A methionine on one of the target's helices lies at the heart of this site, ringed by aromatic and aliphatic side chains from a 65-residue minibinder. The target is a bacterial polymerase beta nucleotidyltransferase domain-containing protein, possibly a single domain of it. All structures and binding outcomes here are computed predictions, not assay results.

Target: MNKKETIIKAVKKYFKEKSEYFGIEMAFLYGSWARGFPWHDSDVDIAVVFTKEHSSEDKLFEILTAISLDISKKIGLEVDVIPIYRDFRKPMLYYNAIVLGISVFLNNFDRYIDLKNEAIYQMEDFSIFGLSWQLEIARRNIEELNRL

Starting binder: MKKKYENFTRLELLFAFFFLLYFGGDGVVIKPENADEASEIYEELEKKGIDKITNEDLREVAQFF

Backbone model:
């Protein structure tokens, strides 16, 4: 079993055991390990969908940190864990995770299909209509911050 | 010395900018501690022509995450 397959198996086992405790609906392996050409010591990138989105940033940070440390301890690599929010503010990142990534935990297949279709739609909408608007908003935000 | 973005390609600048927006912000607003770096990248994007960015560029950038 190659290193990628070993990592995927360990991550799947972890979420099978811990998904209910953390309230995780879905999880995806993305980034270089999902593409099959990681650097020797590349971080393991994981995206999670919670059954109920967390509103407290401190609580969310604690949960994401706990998951990353738990998995990192089992596989011996650094692990980064991000949440996927349903407002899709990060369409390119979410597309990479949901569509191009590897599902390592799915609680509800119909919900996964809905999320995948949304990720595809949001990526297309962003590429056609959203880029110039998003860049203009970011430019104005940066200008306001630099004037402080 | 600070990192120079002058020699980055359009794709590299796009990836760097959206990486910062997604991981150093909330996808819409960049955190204050990242504003200087975001400004440097954005200035280089403007020099290369924001209007020249294509749908294919964005699909390619999405694969780098």
């Amino acid at each position: 079993m190659n290193k990628k397959e070993t990592i995927i198996k360990a991550v799947k086992k972890y979420f099978k055991e811990k998904s209910e405790y953390f309230g995780i609906e879905m999880a995806f392996l993305y980034g270089s390990w999902a593409r099959g050409f990681p650097w020797h010591d590349s971080d393991v990138d994981i995206a999670v969908v919670f059954t109920k989105e967390h509103s407290s940033e401190d609580k969310l940070f604690e949960i994401l940190t706990a998951i990353s440390l738990d998995i990192s301890k089992k596989i011996g690599l650094e692990v980064d864990v991000i949440p996927i929010y349903r407002d899709f503010r990060k369409p390119m990142l979410y597309y990479n995770a949901i569509v191009l990534g590897i599902s390592v935990f799915l609680n509800n297949f119909d919900r996964y299909i809905d999320l995948k279709n949304e990720a595809i739609y949001q990526m297309e909408d962003f590429s056609i209509f959203g880029l110039s608007w998003q860049l203009e908003i970011a430019r104005r935000n940066i200008e306001e911050l630099n004037r402080l | 010395m600070k990192k120079k973005y002058e020699n980055f390609t359009r794709l590299e600048l796009l990836f760097a900018f959206f990486f910062l927006l997604y991981f150093g912000g909330d996808g819409v607003v960049i955190k204050p501690e990242n504003a200087d770096e975001a400004s440097e990248i954005y200035e280089e994007l403007e020099k290369k022509g924001i209007d020249k960015i294509t749908n294919e560029d964005l699909r390619e950038v999405a694969q780098f995450f």

That methionine is Met92, and the binder meets it mainly with helices 2 and 4, while helix 3 lies along the target from Leu135 to Leu145. Each mutant carries one substitution in the incumbent, the best binder so far.

## Glycine in place of Ala62

In terms of predicted binding, glycine in place of Ala62 is a large step backward. The alanine rests against target Met92 and Met123, and its backbone hydrogen-bonds to Asn96. The mutant has no reliable pose. Losing the methyl group probably spoils a close fit and may loosen helix 4.

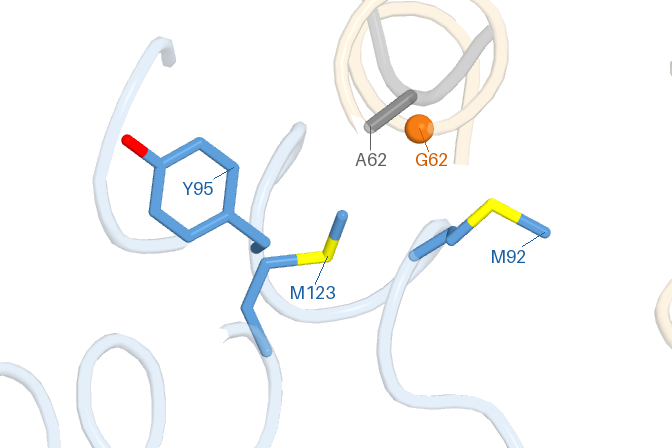
Glycine (orange) in place of Ala62 (gray), overlaid on the incumbent's pose, with target Met92, Tyr95 and Met123 in blue. Only one of the repeated predictions is pictured each time, with dashes for its possible hydrogen bonds; the text follows the consensus of the predictions, so the two can differ.

## Tyrosine in place of Ala35

The binder bearing tyrosine in place of Ala35 is predicted to engage the target far less tightly than the incumbent does. Either side chain touches target Leu145, but binder Pro32 now loses that leucine, and binder Phe17 and Ala38 lose target Ile142. The bulky ring may prop helix 3 away from the surface.

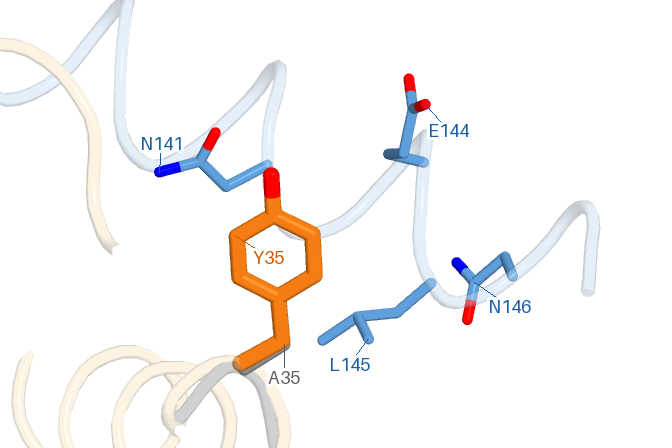
Tyrosine in place of Ala35, with target Asn141, Glu144, Leu145 and Asn146.

## Tryptophan in place of Phe18

With tryptophan in place of Phe18, the computed affinity is much lower. From helix 2, the phenylalanine nestles among target Met92, Phe126, Leu131, Gln134 and Leu135. The mutant cannot be placed with confidence, suggesting that this largely hydrophobic pocket accommodates a phenyl ring better than the larger indole.

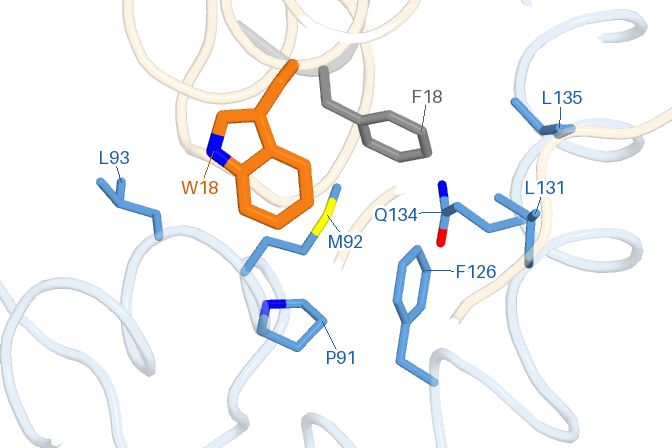
Tryptophan in place of Phe18, overlaid on the incumbent's pose, with target Met92, Phe126 and Leu131.

## Isoleucine in place of Gln63

Introduced into the binder, isoleucine in place of Gln63 severely compromises predicted affinity. The glutamine lies against target Leu100, with backbone hydrogen bonds to Arg35 and Asn96. No dependable complex emerges for the mutant. A beta-branched side chain may distort the end of helix 4, where those bonds form.

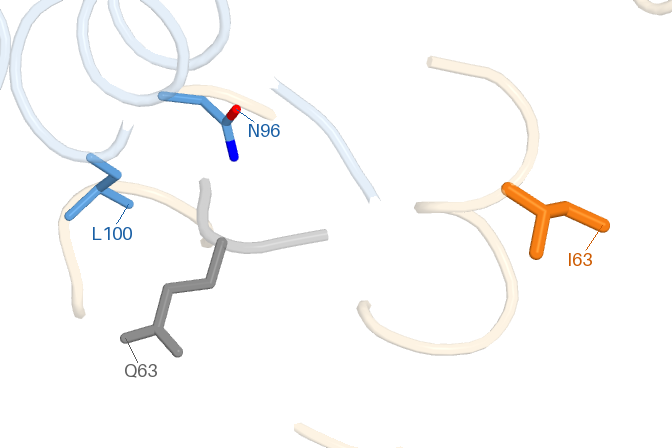
Isoleucine in place of Gln63, overlaid on the incumbent's pose, with target Asn96 and Leu100.

## Tyrosine in place of Val61

For modelled binding, tyrosine in place of Val61 is a major setback. The valine, on helix 4, forms part of the wall around target Met92. The mutant's pose is uncertain, plausibly because a phenol ring overfills a space suited to a compact side chain.

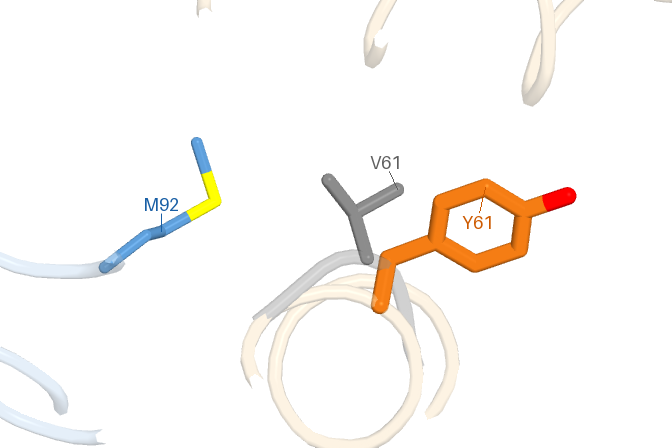
Tyrosine in place of Val61, with target Met92.

## Leucine in place of Ala62

The mutant with leucine in place of Ala62 is expected to hold the target much less tightly than the incumbent does. Alanine's fit against target Met92 and Met123 gives way to an unresolved interface. Since glycine also fares badly, the space appears to suit about one methyl group.

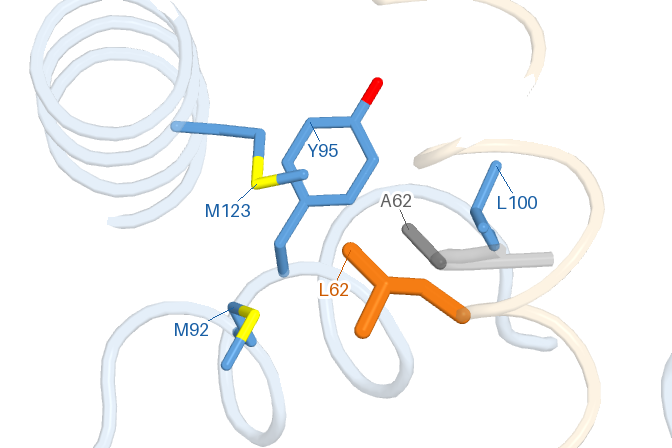
Leucine in place of Ala62, with target Met92, Tyr95, Leu100 and Met123.

## Valine in place of Ile53

With valine in place of Ile53, predicted affinity falls sharply. The isoleucine reaches target Leu131 from the loop before helix 4, whereas the mutant finds no convincing placement. Valine may be too short, though that contact alone hardly explains so large a loss.

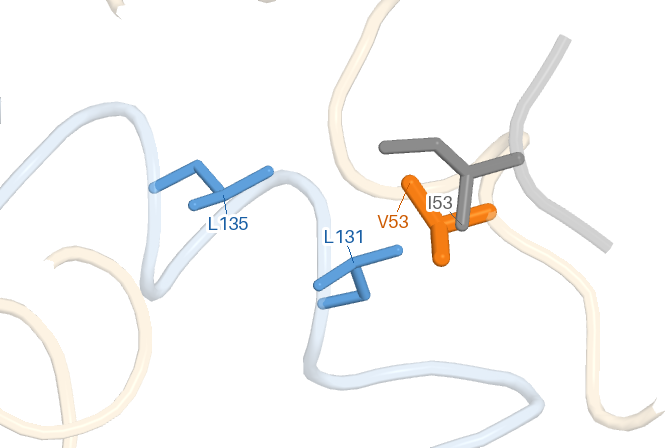
Valine in place of Ile53, overlaid on the incumbent's pose, with target Leu131 and Leu135.

## Threonine in place of Tyr22

Threonine in place of Tyr22 gives a computed affinity that is badly compromised. This helix 2 tyrosine presses against target Lys90, Met92 and Leu93, hydrogen-bonding to Lys90 and to the Met92 backbone. The mutant lacks a trustworthy pose. Threonine keeps a hydroxyl but presumably cannot match the ring's reach or packing surface.

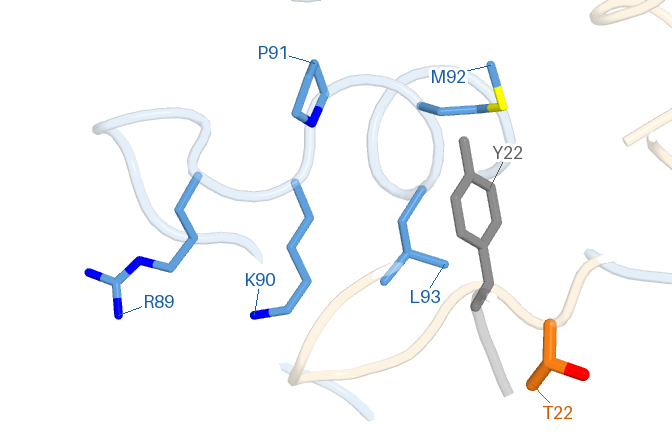
Threonine in place of Tyr22, with target Arg89 through Leu93.

## Serine in place of Phe18

In terms of predicted binding, serine in place of Phe18 is a long step back. The ring that sits between target Met92, Phe126 and Leu131 is gone, and no clear binding mode remains. A small polar residue probably leaves the pocket empty. Together with the tryptophan mutant, this suggests a narrow size preference.

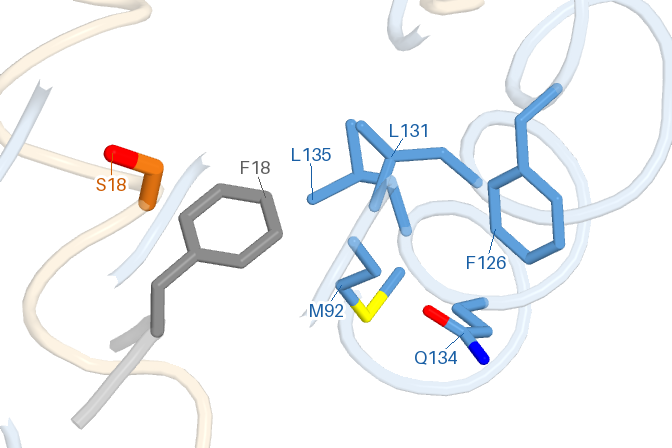
Serine in place of Phe18, with target Met92, Phe126, Leu131, Gln134 and Leu135.

## Threonine in place of Asn55

The binder bearing threonine in place of Asn55 is predicted to engage the target more tightly than the incumbent does. Near the start of helix 4, asparagine touches only target Ser127. Threonine keeps that contact and adds Ile128, probably because its methyl group offers a nonpolar surface. This mutant becomes the incumbent.

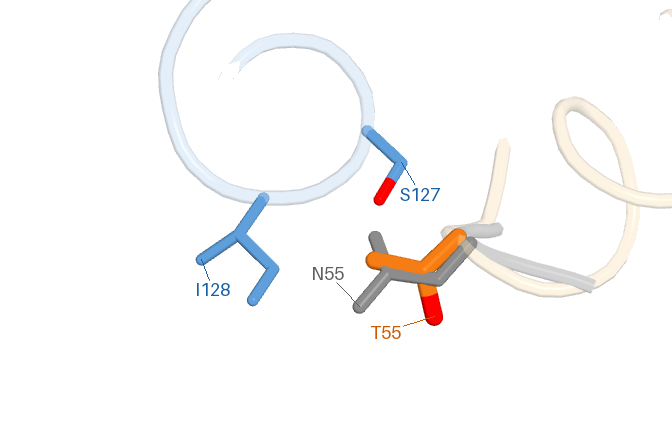
Threonine in place of Asn55, with target Ser127 and Ile128.

## Leucine in place of Phe65

With leucine in place of Phe65, modelled affinity is lower than that of the Thr55 incumbent. The C-terminal phenylalanine covers target Met92, Leu93 and Asn96. Leucine retains the hydrophobic partners but misses Asn96, apparently for lack of reach. Elsewhere, binder Phe17 loses target Ile142.

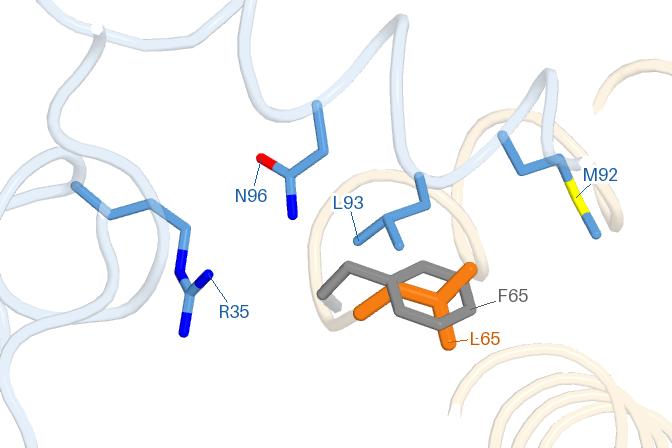
Leucine in place of Phe65, with target Arg35, Met92, Leu93 and Asn96.

## Tyrosine in place of Phe65

Introduced into the binder, tyrosine in place of Phe65 greatly reduces predicted affinity. Phenylalanine settles on target Met92, Leu93 and Asn96, yet adding a hydroxyl leaves the whole pose in doubt. There may be no room for that group, or no hydrogen bond to repay its burial.

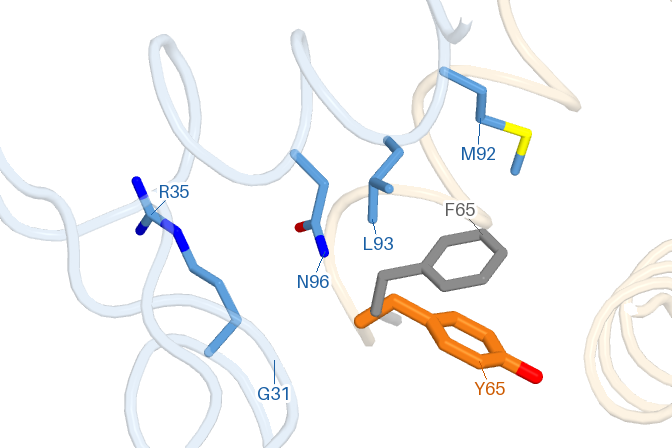
Tyrosine in place of Phe65, with target Gly31, Arg35, Met92, Leu93 and Asn96.

## Glutamine in place of Phe65

For computed binding, glutamine in place of Phe65 is a large step backward. No reliable arrangement replaces the ring's packing against target Met92 and Leu93. Both more polar replacements fare worse than leucine, so this position seems to favor a purely hydrophobic side chain.

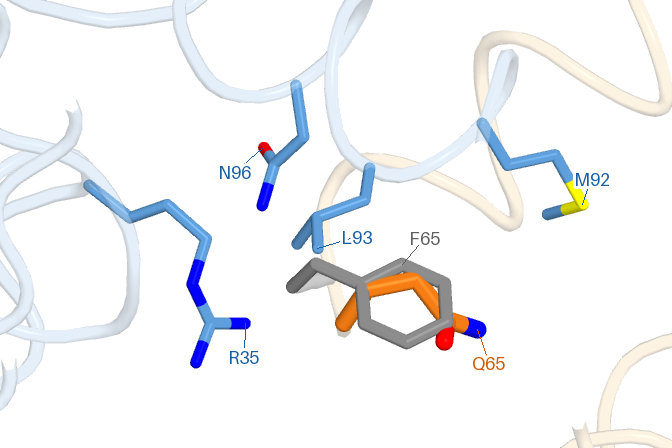
Glutamine in place of Phe65, with target Arg35, Met92, Leu93 and Asn96.

## Leucine in place of Val28

The binder bearing leucine in place of Val28 is expected to engage the target about as tightly as the incumbent does. This loop residue trades contact with target Arg89 for Ile137, and binder Arg59 gains a salt bridge to target Glu124. The changes bring no clear net benefit, and valine stays.

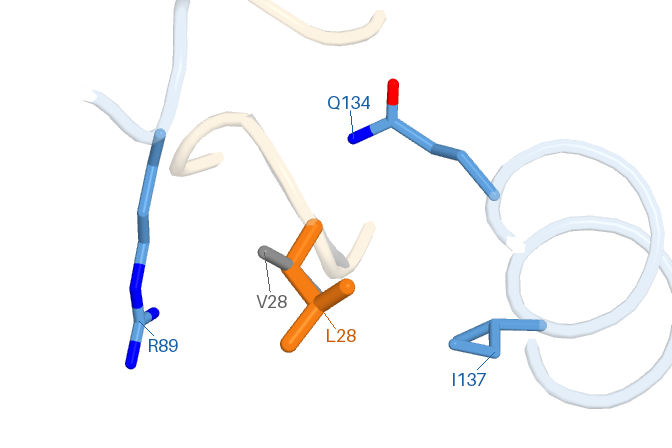
Leucine in place of Val28, with target Arg89, Gln134 and Ile137.

## Isoleucine in place of Ala62

With isoleucine in place of Ala62, predicted affinity is far lower. Where alanine tucks against target Met92 and Met123, isoleucine yields no credible complex. As with leucine, the extra hydrophobic bulk probably has nowhere to go.

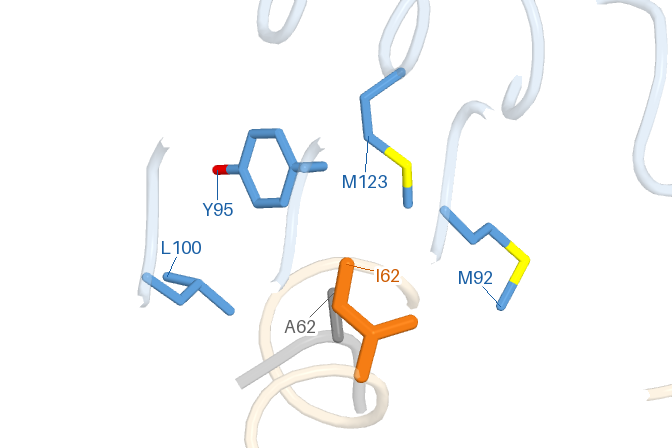
Isoleucine in place of Ala62, with target Met92, Tyr95, Leu100 and Met123.

## Tyrosine in place of Ser39

Tyrosine in place of Ser39 gives a modelled affinity that is heavily compromised. The serine, on helix 3, only grazes target Ile142 and Asn146, and the mutant has no well-defined pose. Light contact need not mean spare room, and the ring may collide with the target helix.

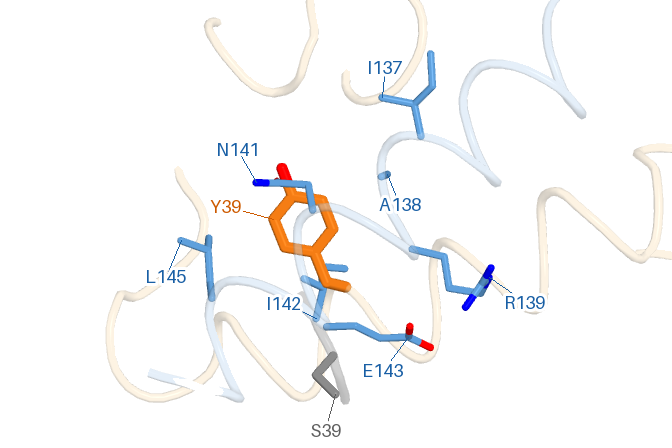
Tyrosine in place of Ser39, overlaid on the incumbent's pose, with target Arg139, Ile142 and Glu143.

## Leucine in place of Tyr42

In terms of predicted binding, leucine in place of Tyr42 is an improvement over the incumbent. Both side chains meet target Leu135 and Arg139 from helix 3. Binder Glu46 now forms a salt bridge with that arginine, while binder Phe17 loses target Ile142. The smaller leucine may let the charges approach while preserving local packing. The substitution is kept.

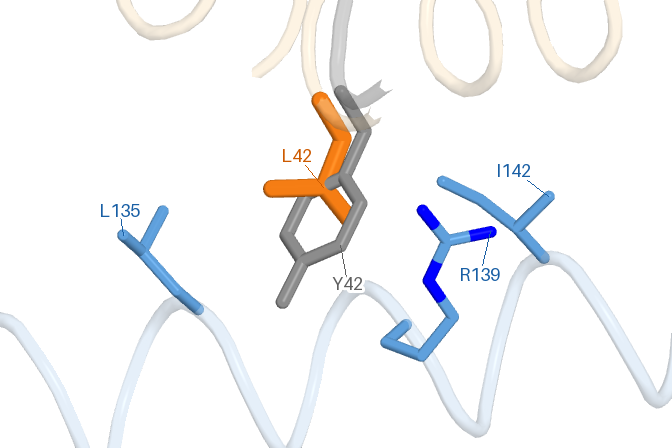
Leucine in place of Tyr42, with target Leu135, Arg139 and Ile142.

## What the predictions favor

The best design carries threonine in place of Asn55 and leucine in place of Tyr42. Its interface is modelled with confidence, and its predicted binding is far better than the starting binder's.

Final binder: MKKKYENFTRLELLFAFFFLLYFGGDGVVIKPENADEASEILEELEKKGIDKITTEDLREVAQFF

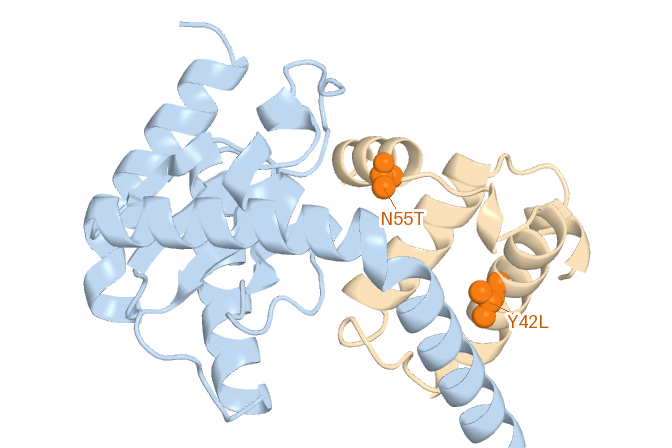
The final complex, with the target pale blue, the binder pale orange, and binder Leu42 and Thr55 as orange spheres.

The predictions favor a closely fitted hydrophobic collar around target Met92. On the binder, that means phenylalanine at 18 and 65, a hydrogen-bonding tyrosine at 22, compact valine at 61 and alanine at 62. Binder Leu58 belongs to the collar too, but is untested. Nearby, isoleucine is preferred to valine at 53, and glutamine to isoleucine at 63.

The predicted gains lie outside that collar: threonine at binder position 55 to reach target Ile128, and leucine at 42, accompanied by a salt bridge to target Arg139. Binder position 28 accepts valine or leucine. The predictions argue against tyrosine at binder positions 35, 39 and 61, resizing 18 or 62, shortening 22 or 53, and adding polarity at 65.